The target was a pentapeptide repeat-containing protein from Caulobacter, possibly a single domain of it.

Target sequence: MDAQITESQLLARYRRGERVFSNLDIVADGSDALESAVLDGVEMRGCCLAVSLRGTSLRRSGMRCNLKTCDFTGADLTGADFRDAALCATTFKGAKMEGARFAGAFFHSYSLADGETPDW

Starting minibinder sequence: MSEKEQELFDMAFEIIEEYNEKLAPNGFSEEADALFDERMRQFHDYAKNELGFTDKEINKIVLLAAEEYNREVKKRRGKKRGENQ

All structures and binding effects described here were predicted by a model, and experiments might show otherwise.

The first step, E30D+F36N, gave a variant predicted to bind far less tightly than the starting design. The binder's F36 had rested against target K68, T69 and C88, and its E30 against target M1. The variant could not be placed reliably on the target, so blaming the lost aromatic ring was only an inference.

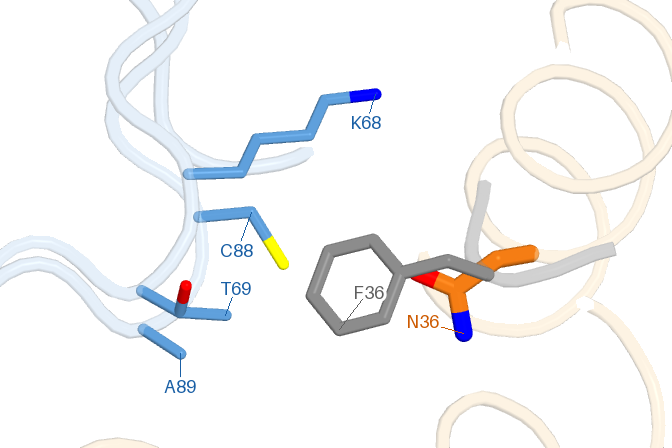
F36N is shown with the old side chain gray, the new one orange, and target K68, T69, C88 and A89 blue. In every panel, a dashed line is a polar contact in that particular model; the text goes by what most predictions agree on, which may be fewer bonds.

When L23G+A66E was tried on the starting design, modelled binding dropped sharply. Glycine gave up the leucine's contact with target V27, while position 66 traded target A89 for T69, and binder N70 lost its hold on target D71 and T91. A charged side chain may have fitted poorly in the alanine's space, though either substitution could have been responsible.

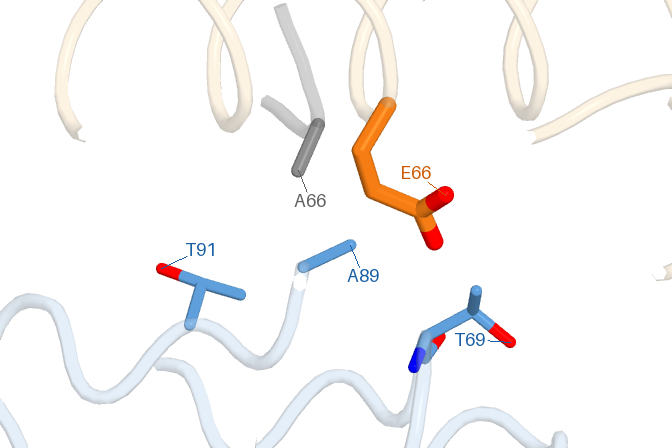
A66E is shown beside target T69, A89 and T91.

With E30K+K79I, affinity was expected to stay about level, and the starting sequence remained the working design. Position 30 lost its contact with target M1, and position 79 had no stable partner before or after. The M1 contact therefore looked dispensable.

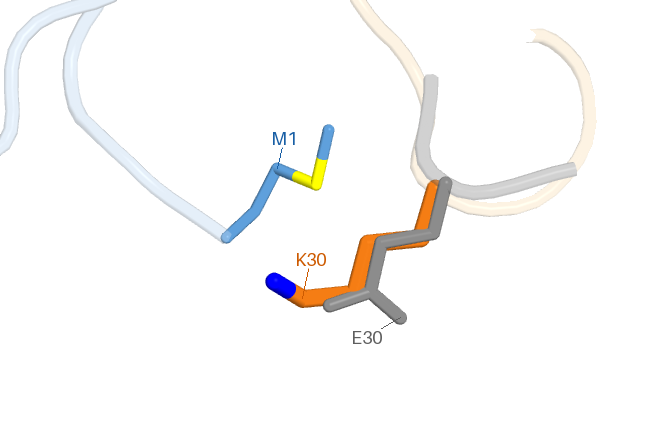
E30K is shown with target M1.

The F36Y+M40R variant was predicted to bind much less tightly than the working design. Tyrosine kept target K68 and C88 but lost T69, and arginine kept target H108 but lost the methionine's contact with C88. Both added polarity around target C88, which may prefer nonpolar neighbours.

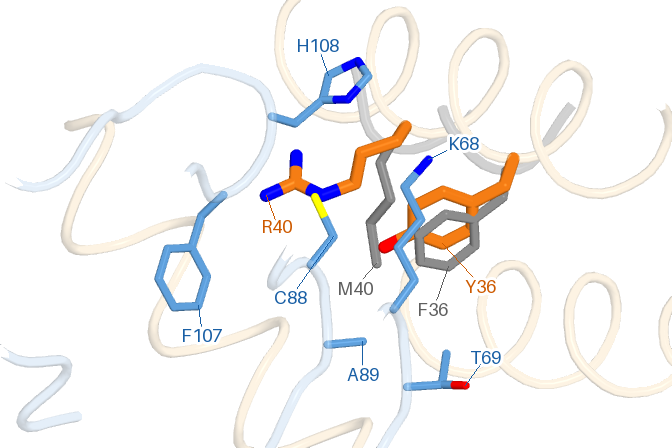
F36Y+M40R is shown among target K68, T69, C88 and H108.

Next came N20R+N26G+H44F, and binding rose in the model, making this the working design. Arginine kept the asparagine's hydrogen bond to target T69, added one to that residue's backbone and reached target A50. In the binder's loop, G26 made a backbone hydrogen bond to target Q4, which asparagine had only grazed. Binder F44 stayed against target H108 while giving up the histidine's hydrogen bonds to H108 and S109. No single substitution could be given the credit.

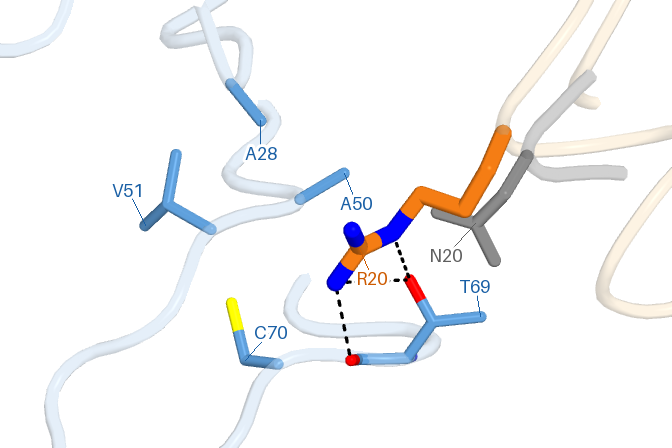
N20R is shown near target A50, V51 and T69.

With L23E+R77I, predicted affinity decreased steeply. Isoleucine removed the salt bridge from binder R77 to target D32 and only brushed that loop. Glutamate lost the light contacts of binder L23 with target Q4, V27 and A50. The missing charge pair and a new charge near a largely nonpolar patch were both plausible costs.

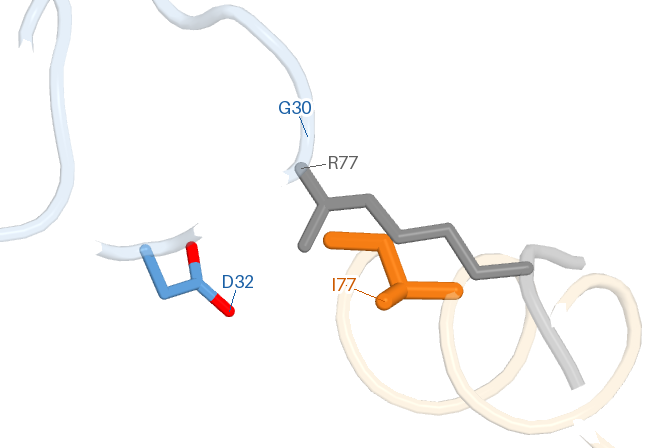
R77I is shown beside target G30 and D32.

The complex with the R20E+E30Q+F36L variant was computed to be far weaker. Glutamate at 20 still hydrogen-bonded to target T69 but lost the backbone bond and target A50. Leucine at 36 touched target K68 and C88 without reaching T69, and glutamine at 30 let go of target M1. Thinner coverage of T69 from both positions may have explained the loss.

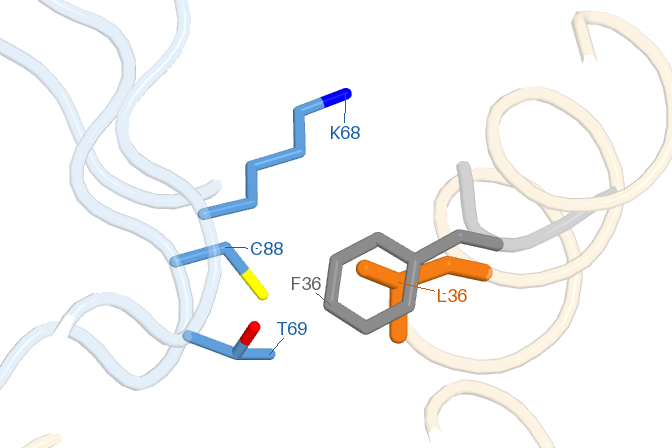
F36L is shown against target K68, T69 and C88.

The next step tried R20L+E30G+R41Q, and modelled binding dropped. Leucine lay against target T69 but could not replace the arginine's hydrogen bonds. Glutamine at 41 kept target H108, while glycine at 30 lost target M1 and may have loosened the binder's second helix.

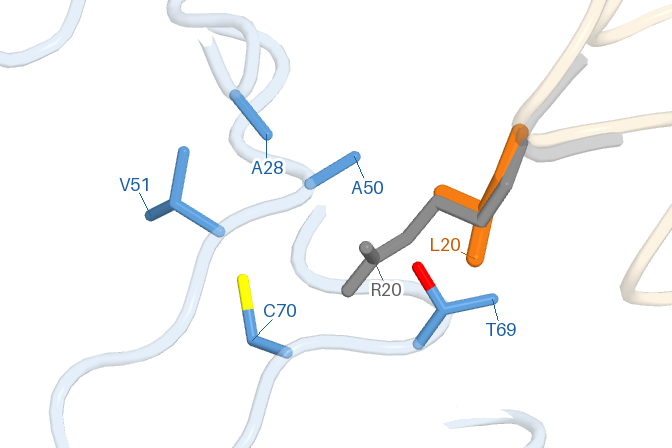
R20L is shown with target A28, A50 and T69.

For R20L+M40L, affinity was also expected to decrease. Leucine at 40 preserved the methionine's contact with target C88, whereas leucine at 20 again lost target A50 and the hydrogen bonds to T69. The repeat pointed toward R20L as a cost, although it was never tested alone.

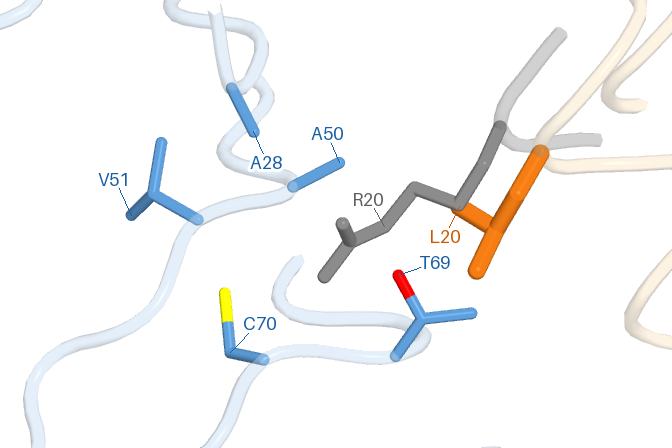
R20L is shown near target A50, T69 and C70.

The R20I+F44Q variant bound far less tightly in the prediction. Isoleucine, like leucine, touched target T69 without hydrogen bonding. Glutamine at 44 reached target S109 as well as H108, but probably offered the histidine ring a poorer surface than phenylalanine had.

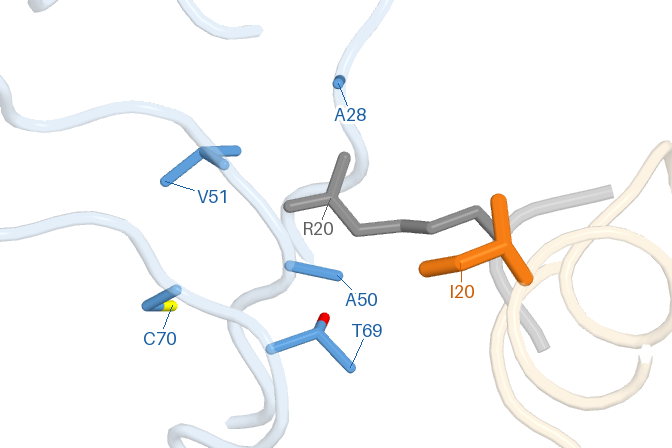
R20I is shown beside target A50, V51 and T69.

When M40F+V62I was tried, modelled binding held about steady, and neither substitution was kept. Position 40 moved from target C88 to H108, while isoleucine at 62 retained target A89 and also reached H108. This region appeared to accept larger hydrophobic side chains without rewarding them.

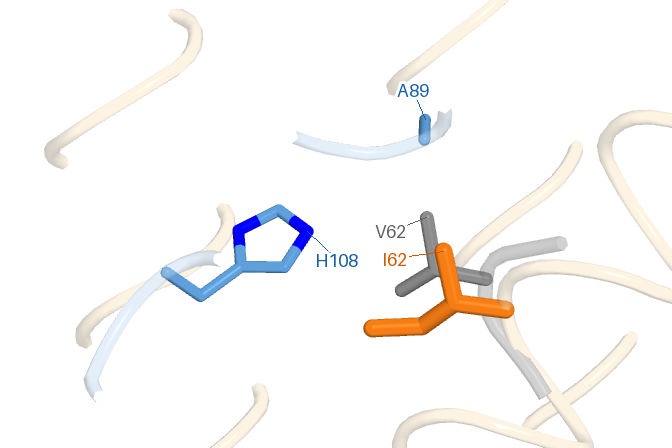
V62I is shown with target A89 and H108.

With F36W+R77K, predicted affinity stayed roughly where it was, and the working design was unchanged. Tryptophan covered target K68, T69 and C88 as phenylalanine had, and lysine preserved the salt bridge to target D32. Keeping each side chain's character seemed sufficient, even though binder R20 lost its bond to the target T69 backbone and binder D37 its salt bridge to target K68.

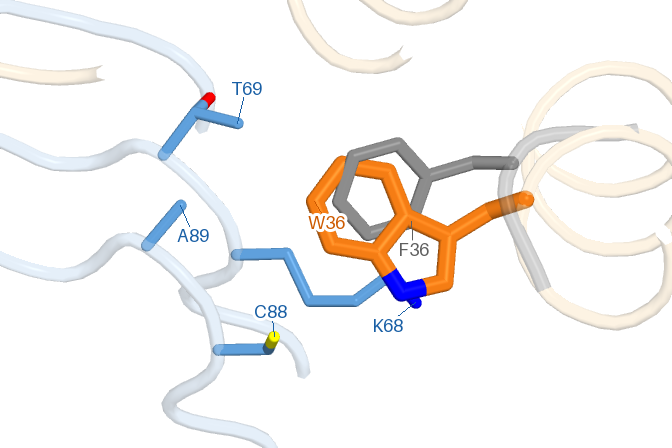
F36W is shown against target K68, T69, C88 and A89.

The Y19W+F36W variant was predicted to bind less tightly than the working design. Both tryptophans kept the earlier contacts, and W19 added a hydrogen bond to the backbone of target K68. However, binder R20 lost a hydrogen bond to target T69, and the binder's loop lost contacts with target V27 and Q4. Since F36W had just been tolerated, extra bulk at 19, alone or together with W36, was the likelier problem.

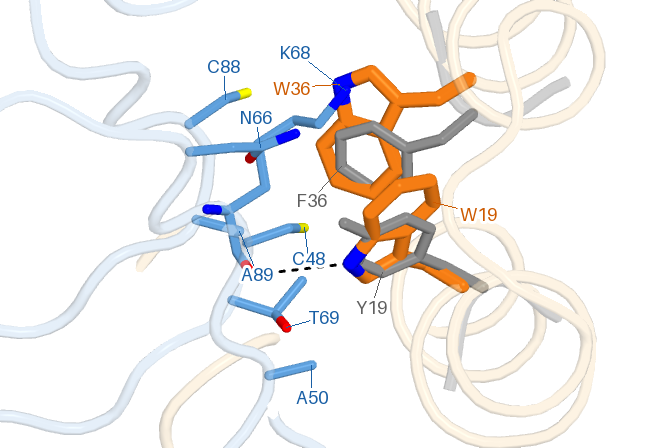
Y19W+F36W is shown among target N66, K68, T69 and C88.

R20K+F36P+D55W followed, and binding fell heavily in the model. Proline had no lasting contact with the target and probably distorted the binder's second helix. Lysine kept the bond to the target T69 backbone but lost A50. Tryptophan at 55 exchanged a hydrogen bond to target S109 for contact with F107, Y110 and W120, which did not rescue the variant.

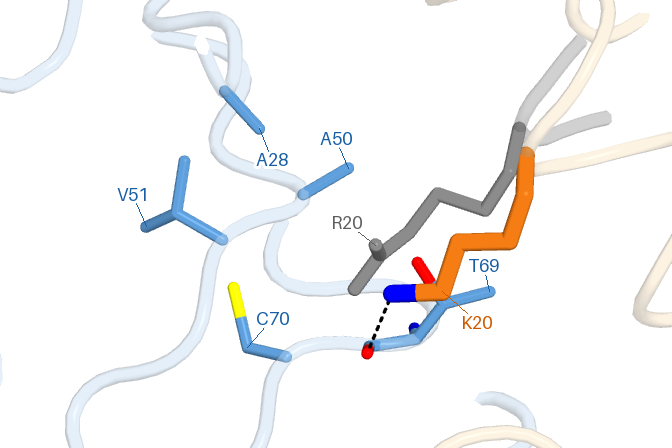
R20K is shown near target A50, V51 and T69.

With E30D+D37M+K74M, affinity was expected to decline. The methionines removed the salt bridges from binder D37 to target K68 and from binder K74 to target D32 and E35, and simply leaned on target K68 and R54. Position 30 again lost target M1. The missing charge pairs were a likely cause, though the D37 bridge had lapsed earlier without an evident penalty.

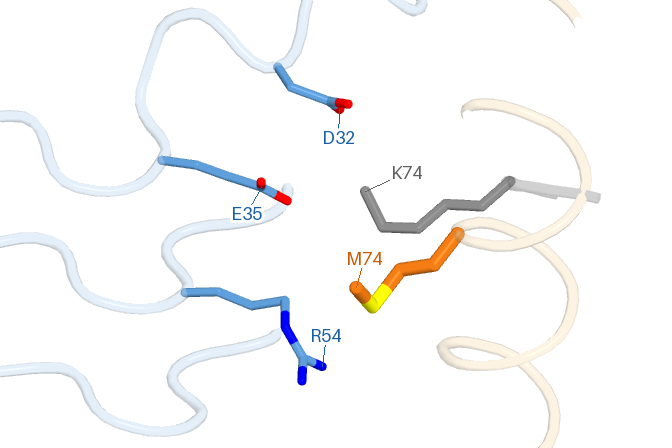
K74M is shown with target D32, E35 and R54.

The L63V+K74R variant was predicted to bind more tightly and became the working design. Valine kept target W120 but gave up A89. Arginine retained the salt bridge to target E35, lost the one to D32 and lay against target R54 despite their like charges. Arginines can stack when an acidic group is nearby, but the contacts did not clearly explain the gain or assign it to either substitution.

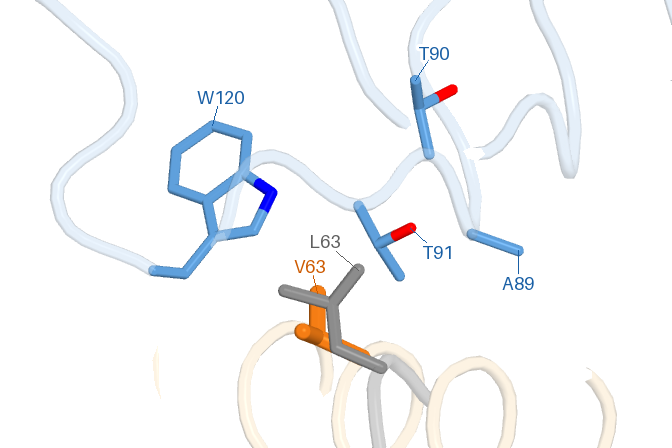
L63V is shown beside target A89, T91 and W120.

When F36Q+F44I+E67F was tried, computed binding dropped a long way. Glutamine only skimmed target K68 and C88 and lost T69. Isoleucine at 44 still met target H108, while phenylalanine at 67 replaced the glutamate's contact with target T91 with glancing ones to T91 and K93. The result fitted the earlier losses seen whenever position 36 lacked an aromatic ring.

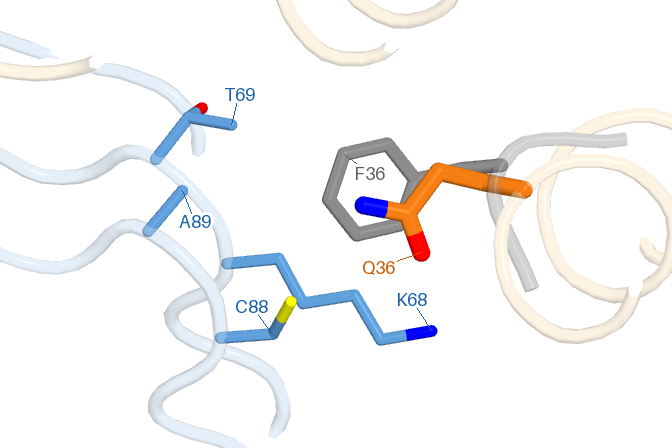
F36Q is shown with target K68, T69, C88 and A89.

For I16L+L23V+N59W, the expected affinity was much lower. Leucine at 16 kept target T69 and A89, valine at 23 retained only a faint touch on target A50, and tryptophan at 59 extended from target F107 to Y110 and W120. Meanwhile binder Y19, P25 and G26 lost target K68, V27 and Q4, respectively. The new shapes may have shifted how the first helix and loop sat on the target.

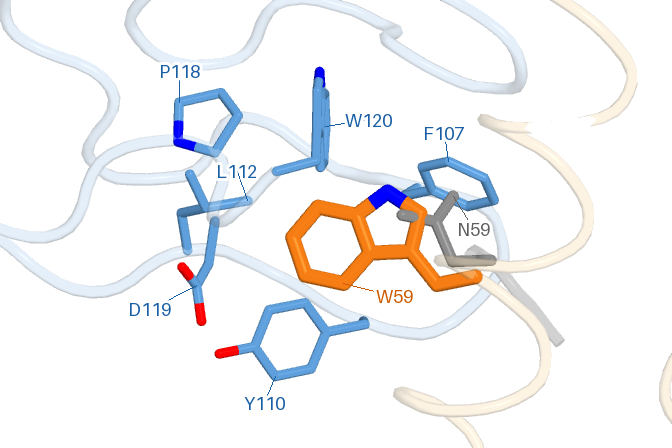
N59W is shown among target F107, Y110 and W120.

The complex with the S29D+F44E+R74F variant was modelled as far weaker than with the working design. Aspartate lost the serine's hydrogen bond to target D25, plausibly through charge repulsion. Glutamate at 44 stayed on target H108 and bonded to S109 but removed an aromatic face. Phenylalanine at 74 lost the salt bridge to target E35 and scarcely met R54.

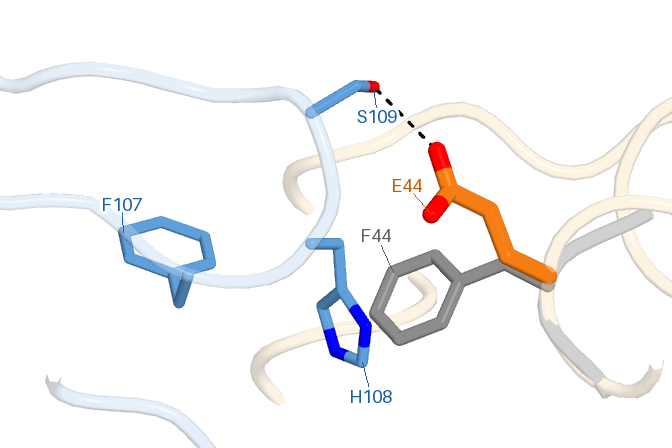
F44E is shown beside target F107, H108 and S109.

The best design overall carried N20R+N26G+H44F+L63V+K74R. It had a confidently modelled interface and was predicted to bind far more tightly than the starting design.

Final sequence: MSEKEQELFDMAFEIIEEYREKLAPGGFSEEADALFDERMRQFFDYAKNELGFTDKEINKIVVLAAEEYNREVRKRRGKKRGENQ

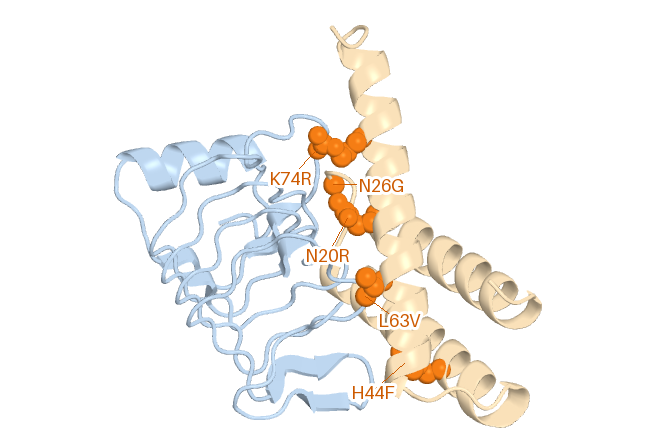
The final complex is shown with the target pale blue, the binder pale orange and the side chains that differ from the start as orange spheres.

The predictions favored a binder centred on target K68, T69 and C88. Binder position 36 did best with phenylalanine or tryptophan spanning that patch, supported by binder Y19 and a hydrophobic residue at 40, with binder D33 and D37 pairing with target K68. At binder position 20, they favored arginine, which could both hydrogen-bond to target T69 and reach A50. The best design also placed glycine at 26 beside target Q4, serine at 29 against target D25 and phenylalanine at 44 on target H108.

Along the binder's third helix, the predictions favored modest nonpolar side chains at 62, 63 and 66 against target A89 and W120, and positive charges at 74 and 77 facing target E35 and D32. They disfavored variants with a polar, aliphatic or helix-breaking residue at 36, an aliphatic or acidic one at 20, new acids at 23, 29, 44 or 66, or no charge at 74 or 77. Variants with tryptophan at 19, 55 or 59 gained contacts yet lost predicted affinity. Because every step combined substitutions, each of these preferences remained an inference.